User: The target is the phytocyanin domain of early nodulin-like protein 8 from Arabidopsis thaliana: TLYKVGDLDAWGIPIDAKVYSKWPKSHSFKIGDSLLFLYPPSEDSLIQVTPSNFKSCNTKDPILYMNDGNSLFNLTQNGTLYFTSANPGHCTKYQKLLVSVGT

The starting design is a 93-residue minibinder: DLEEFADALRANLAEDQKLYPMDVALALDPATGIVRANLVARDERGNVIERQDFSDRVPSDQDRERFRRWTEGTSAVMARRMRDAVIRARKAQ

The two are predicted to dock like this:
Amino acid sequence: TLYKVGDLDAWGIPIDAKVYSKWPKSHSFKIGDSLLFLYPPSEDSLIQVTPSNFKSCNTKDPILYMNDGNSLFNLTQNGTLYFTSANPGHCTKYQKLLVSVGT
Amino acid sequence: DLEEFADALRANLAEDQKLYPMDVALALDPATGIVRANLVARDERGNVIERQDFSDRVPSDQDRERFRRWTEGTSAVMARRMRDAVIRARKAQ
């Protein structure tokens, strides 16, 4: 299944701090699913980070970096994934997403 | 191609347009490659309740895939920003 992250909120600094903490609760993510992040590449980006960097909003040395405006991430392993934006201030303003992938 | 971008922007606003009329006007400056989107939301009597301008540089048209990705991402966020602005404007009434 392909999920548009945030639905109509898309990927960006959210108007409500809980947008990206609530969005994943409405889905059951499994291997074979995909996440689609939609954002203007001139103003935003997508990074995958470690759990510690997710908590601290340290956006240096990301595991993965994309800024094409239409970023597709395939879920290939069980576990927890941590996403945010590399753009200054975005993570601390709650543009951060935790995805738990099951079997 | 401004028509493809306009269609994407309107599609992202389709549910909102069921709640209030919204006008979408686009202009491209070919010298700079900047598109300007002017969005106007009106109440049921036709009064303007919110107006927003958005702009961005359109990627090279020689890279069809880059244009498609930019279109989908940028139109989604322009629509979201307009939606947020309308919500804010109506709460202030």

Where do they meet?

Advisor: Mostly along the binder's second helix, which lies against target loops and nearby strand residues. Binder R69 and E72 meet target N70, with R69 also pairing with target D68. Binder W70, T74, A76 and V77 cover target L38, P40 and P41. Further along, binder R81 pairs with target E43, while R80, R83 and D84 reach target D9, L8 and I15, respectively. From the binder's third strand, D56 hydrogen-bonds to target S42.

All structures and binding changes here are computed by a model that judges predicted interfaces, and none is measured.

User: Take that design as the baseline. True or false: T74F/R88W would boost its affinity.

Advisor: False; predicted affinity falls sharply. In the second helix, binder T74 rests against target P40, and R88 only grazes target I15. With both enlarged, the binder has no reliable placement. Phenylalanine may be too bulky beside the proline, but this step cannot separate the two edits.

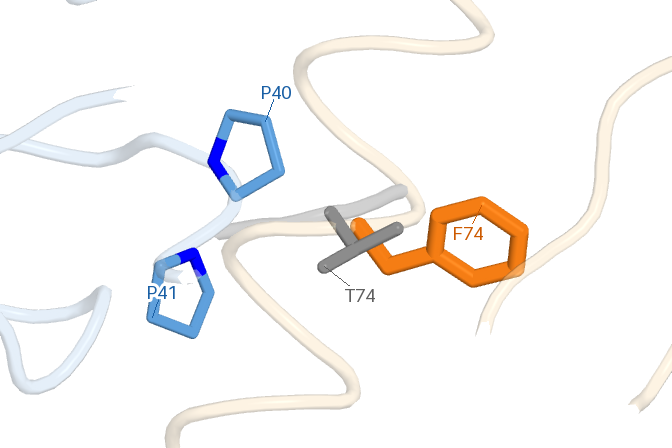
Binder T74F beside target P40 and P41, with the old side chain gray, the new one orange and target residues blue. Each close-up shows one of several predicted models, with close polar atoms joined by dashes; some don't hold up in repeat predictions, and the text doesn't count them.

User: Does R81K improve affinity?

Advisor: Yes, predicted affinity improves, and R81K joins the baseline. Lysine keeps the salt bridge that arginine makes from the second helix to target E43. Its smaller charged group may fit more easily, though the contacts show no difference.

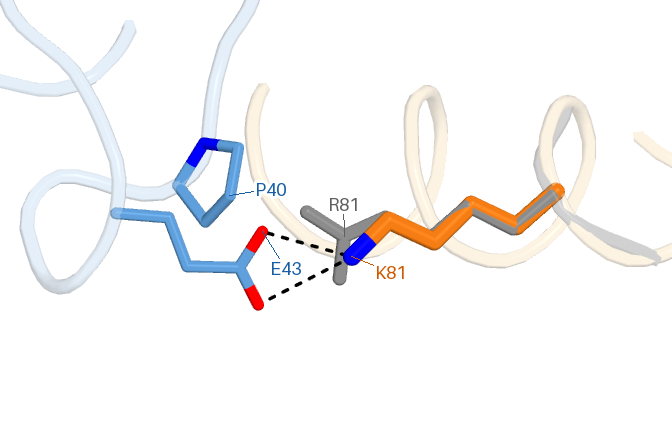
Binder R81K with target P40 and E43.

User: What happens when the binder carries R68H?

Advisor: Modelled binding stays about level, and the baseline keeps R68. This second-helix arginine only brushes target N70, and histidine makes no lasting contact, so there seems to be little to lose.

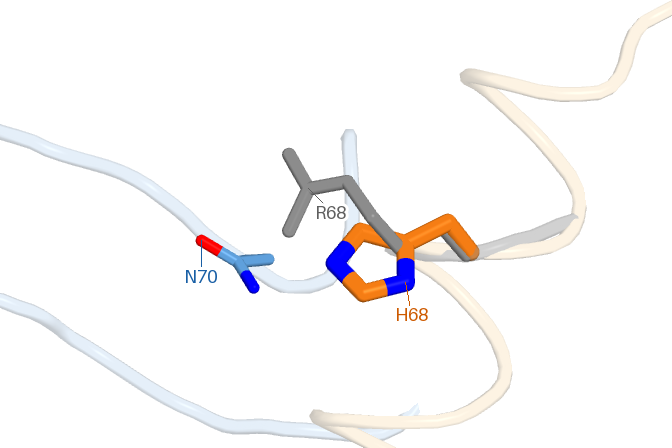
Binder R68H with target N70.

User: Does binding survive E72I intact?

Advisor: No, it is predicted to weaken greatly. Binder E72 hydrogen-bonds to target N70 from the second helix. An isoleucine side chain cannot make that bond, which may be why the model finds no convincing complex.

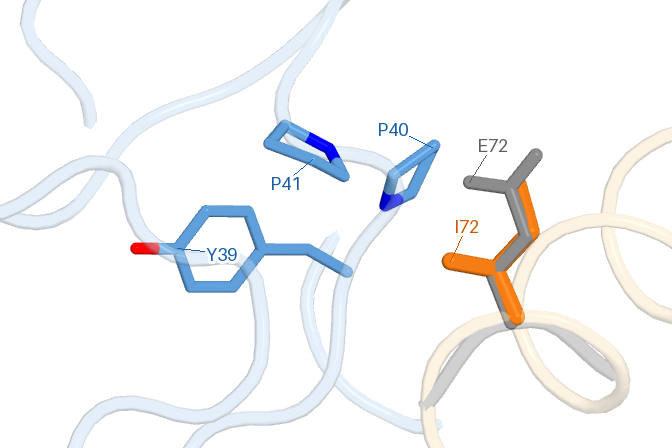
Binder E72I near target Y39, P40 and P41, with the old binder overlaid on the new pose.

User: State whether L19H/R69Y/D84Y/K91A is favourable or unfavourable.

Advisor: Favourable in the prediction, and all four edits enter the baseline. Binder D84 touches target I15 but puts a negative charge near target D9. Y84 removes that likely repulsion, hydrogen-bonds to target D9 and the I15 backbone, and lies against target P14 and I15.

Earlier in the same helix, Y69 still touches target D68 and N70 but gives up arginine's salt bridge and backbone hydrogen bond. Binder positions 19, in a loop, and 91, late in the helix, have no stable contact before or after. D84Y offers the clearest chemical explanation, but its share is not isolated.

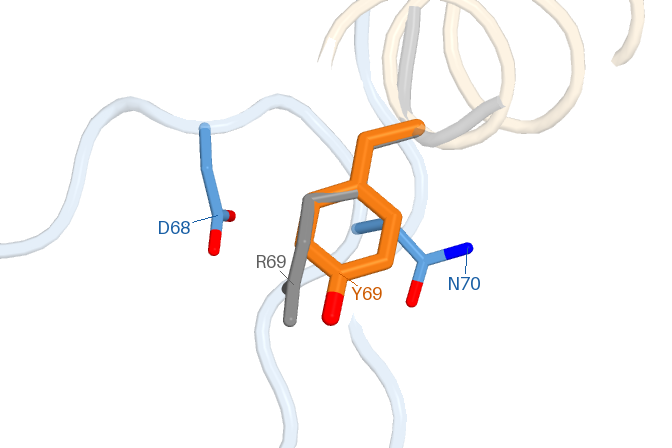
Binder R69Y with target D68 and N70.

User: Tell me if D16M/D56Y/Y69Q/K81R compromises binding.

Advisor: Yes, predicted binding is compromised, so the baseline stands. Binder loop residue 16 gains contact with target L8 as methionine. Y56 keeps the hydrogen bond to target S42, Q69 stays against target D68 and N70, and R81 still pairs with target E43. Binder E72 and V77 even add contacts with target L38 and Y39, respectively. The contacts don't explain the loss, though undoing the helpful R81K may contribute.

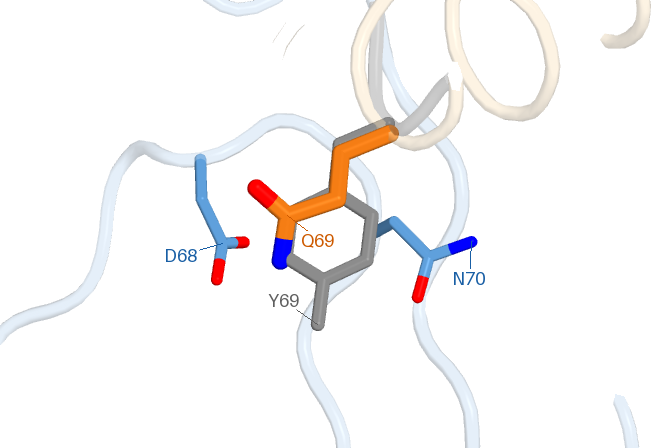
Binder Y69Q with target D68 and N70.

User: True or false: D16M alone would boost affinity.

Advisor: False; computed affinity drops steeply. Binder D16 has no persistent target contact in the baseline, yet with methionine the binder cannot be placed with confidence. Aspartate might support the loop's shape, but that is a guess.

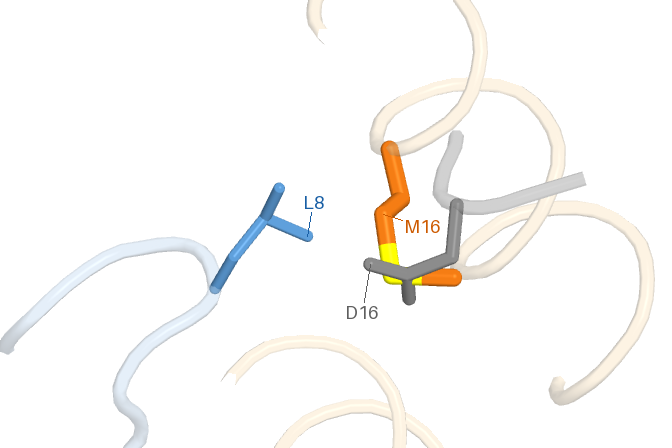
Binder D16M with target L8.

User: Does Q62L improve affinity?

Advisor: No, predicted affinity drops. Neither glutamine nor leucine at this binder loop position holds on to the target, so the contacts offer no reason.

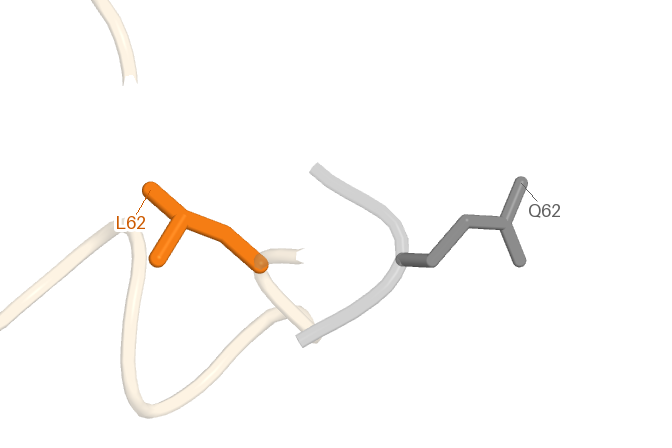
Binder Q62L, with the old binder overlaid on the new pose and no target residue near enough to draw.

User: What happens to binding with V77Y/R80M?

Advisor: It is expected to deteriorate badly, and the binding arrangement becomes uncertain. Both positions are on the second helix. In the baseline, V77 sits against target P40, while R80 hydrogen-bonds to the backbone of target D9 and I13 and lies along D9 and G12. Methionine cannot donate those bonds, and tyrosine may crowd the proline. Either could be responsible.

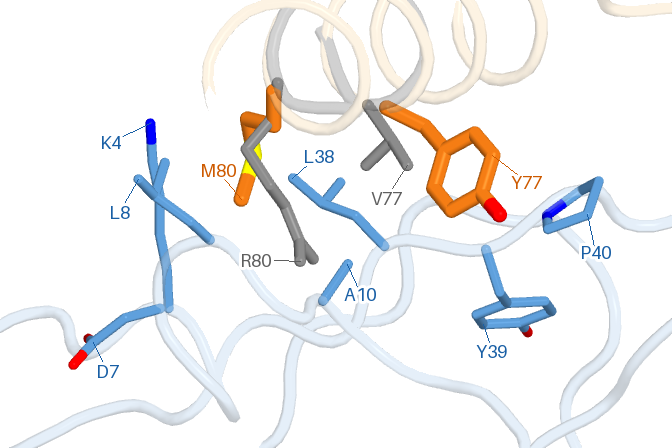
Binder V77Y/R80M near target residues including L8, A10, L38 and P40, with the old binder overlaid on the new pose.

User: Does binding survive A27S/T32S/S60R/Y69Q intact?

Advisor: Yes, it is predicted to stay about the same, and the baseline is unchanged. Binder position 27, in the first strand, and loop positions 32 and 60 make no regular target contact either way. Q69 touches target D68 and N70 as tyrosine does, suggesting that the aromatic ring is dispensable, at least alongside these edits.

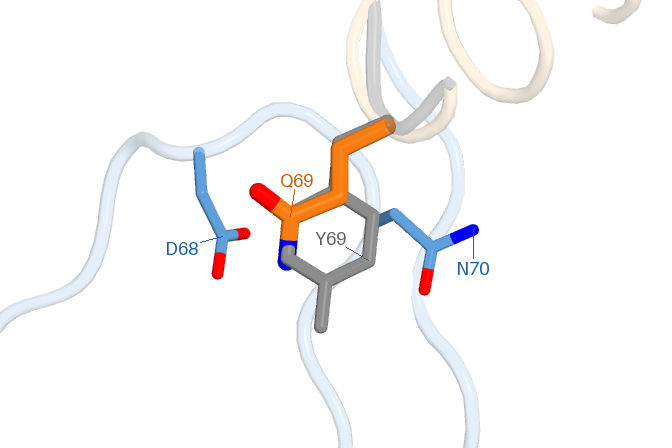
Binder Y69Q beside target D68 and N70.

User: State whether T74V is favourable or unfavourable.

Advisor: Slightly unfavourable in the model, so T74 stays. Valine has nearly threonine's shape and keeps the contact with target P40, while binder V77 gains one with target Y39. The lost hydroxyl may matter a little, although it shows no hydrogen bond to the target.

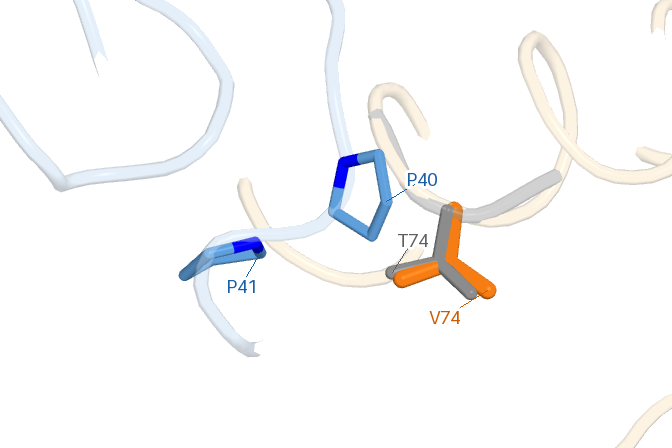
Binder T74V with target P40 and P41.

User: Tell me if E72T/G73W/A76F/K81Y compromises binding.

Advisor: Yes, severely in the prediction, which yields no trustworthy complex. This step replaces the binder's hydrogen-bond partner for target N70 and its salt-bridge partner for target E43. It also puts large rings at binder A76, which touches target L38, and G73, which skims target L38, Y39, P40 and G69. The helix probably lies too close for such bulk, but no single edit can be blamed.

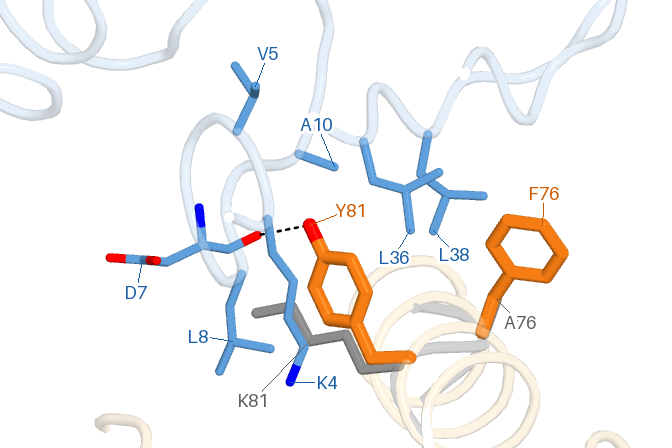
Binder A76F/K81Y near target residues including K4, L8 and L38, with the old binder overlaid on the new pose.

User: True or false: M82I would boost affinity.

Advisor: False; predicted affinity goes down. Neither residue at this second-helix position steadily touches the target, but binder T74 loses its contact with target P40. The branched isoleucine may shift how the helix sits against the rest of the binder.

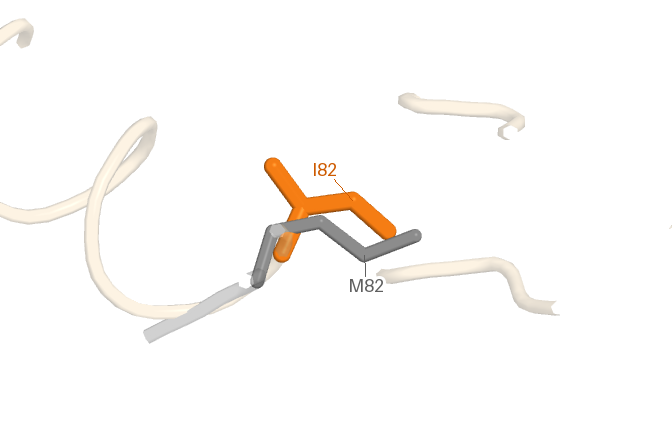
Binder M82I, with no target residue near enough to draw.

User: Does R80H improve affinity?

Advisor: No, modelled affinity falls a long way, and no dependable docking emerges. Arginine's long side chain donates hydrogen bonds to the backbone of target D9 and I13, and histidine is probably too short to do the same. As a lone edit, this ties the loss to binder position 80.

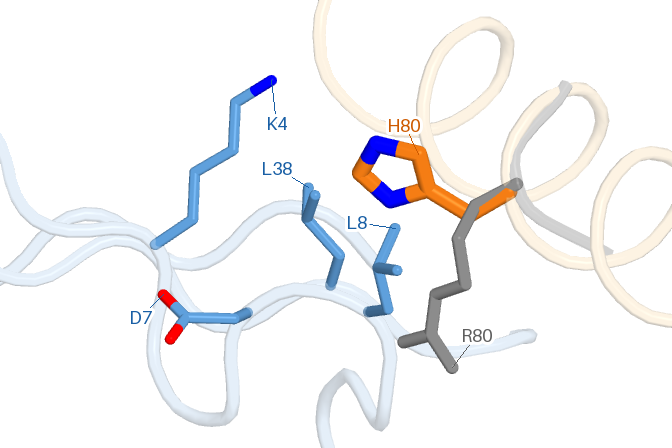
Binder R80H near target K4, D7, L8 and L38, with the old binder overlaid on the new pose.

User: What happens with E72N/T74L/A76R/Y84V?

Advisor: Predicted binding deteriorates greatly, leaving the binder's position unresolved. All four edits alter second-helix contacts: E72 with target N70, T74 with target P40, A76 with target L38, and Y84 with target D9, P14 and I15. Leucine and arginine may overfill close-fitting spots, while valine lacks tyrosine's reach and hydroxyl. Their separate costs are unknown.

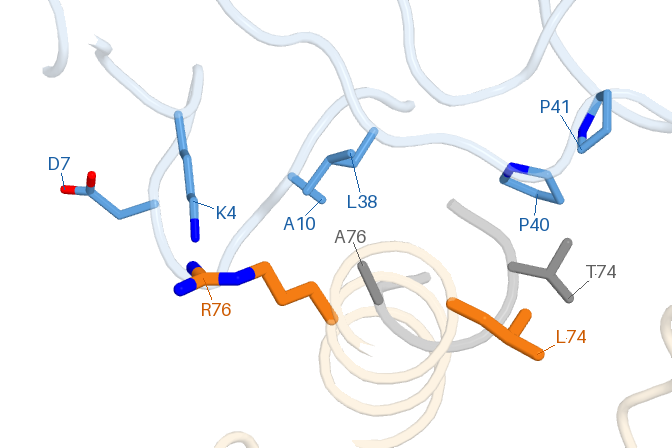
Binder T74L/A76R with target K4, D7, A10, L38, P40 and P41.

User: Does binding survive Q17L/Y69R intact?

Advisor: No, it weakens in the model. Binder R69 regains its salt bridge to target D68 and its hydrogen bond to the target N70 backbone, while loop position 17 has no settled contact in either form. Elsewhere, binder D16 meets target L8 and R80 pairs with target D9, but binder D56 comes near the like charge of target E43. That repulsion, or an effect of leucine on the loop, could outweigh the gains.

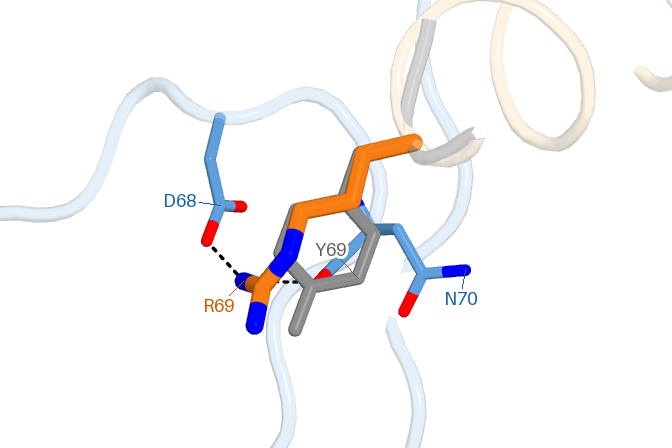
Binder Y69R with target D68 and N70.

User: State whether A76I/R80Y is favourable or unfavourable.

Advisor: Strongly unfavourable as computed, with no well-defined binding mode. Isoleucine adds bulk where alanine meets target L38, and tyrosine is unlikely to reproduce arginine's bonds to the backbone of target D9 and I13. Given R80H, losing arginine could be enough, so the effect of A76I stays open.

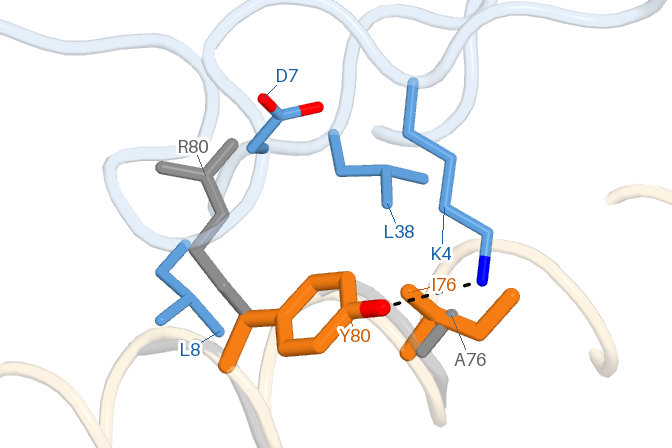
Binder A76I/R80Y near target K4, D7, L8 and L38, with the old binder overlaid on the new pose.

User: Tell me if M22A/A25S compromises binding.

Advisor: It doesn't; predicted binding strengthens slightly, and both edits join the baseline. They lie in the binder's first strand, without sustained target contact before or after. Binder D16 now touches target L8, so a small adjustment of the nearby loop may be involved.

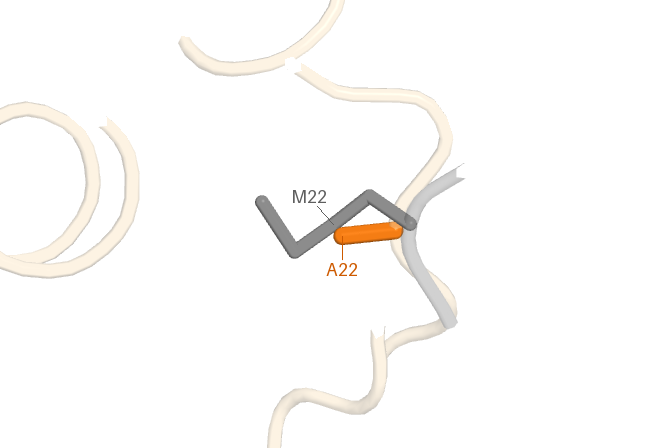
Binder M22A, with no target residue near enough to draw.

User: Which design comes out best overall?

Advisor: The one carrying L19H/M22A/A25S/R69Y/R81K/D84Y/K91A. It is predicted to bind far better than the start, with a confidently modelled interface.

Its sequence is: DLEEFADALRANLAEDQKHYPADVSLALDPATGIVRANLVARDERGNVIERQDFSDRVPSDQDRERFRYWTEGTSAVMARKMRYAVIRARAAQ

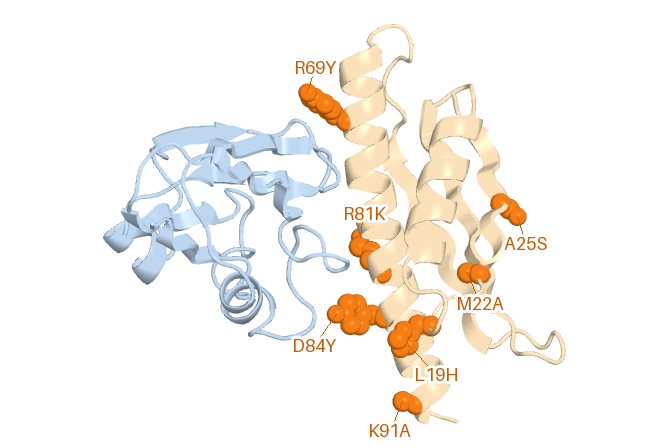
The final complex, with the target pale blue, the binder pale orange and side chains that differ from the start as orange spheres.

User: What does this target want from a binder?

Advisor: The predictions favour a helix with compact residues, G73, T74, A76 and V77, facing target L38 and P40, and W70 against target P41. Around that patch they favour specific polar partners: E72 for target N70, R80 for the backbone of target D9 and I13, and lysine over arginine at 81 for target E43. Tyrosine at binder 84 appears to suit target D9 and I15 better than aspartate, though that evidence comes from combined edits. Binder 69 seems to accept tyrosine or glutamine against target D68 and N70.

At the edges of the best design, binder D56 bonds to target S42, R83 pairs with target D9, and binder E15, D16 and R83 touch target L8.

The predictions argue against replacing binder E72 or R80, adding bulk to the compact helix face, and probably placing acids near target D9 or E43. They also disfavour D16M, Q62L and M82I, so a binder position without steady target contact is not necessarily free to change.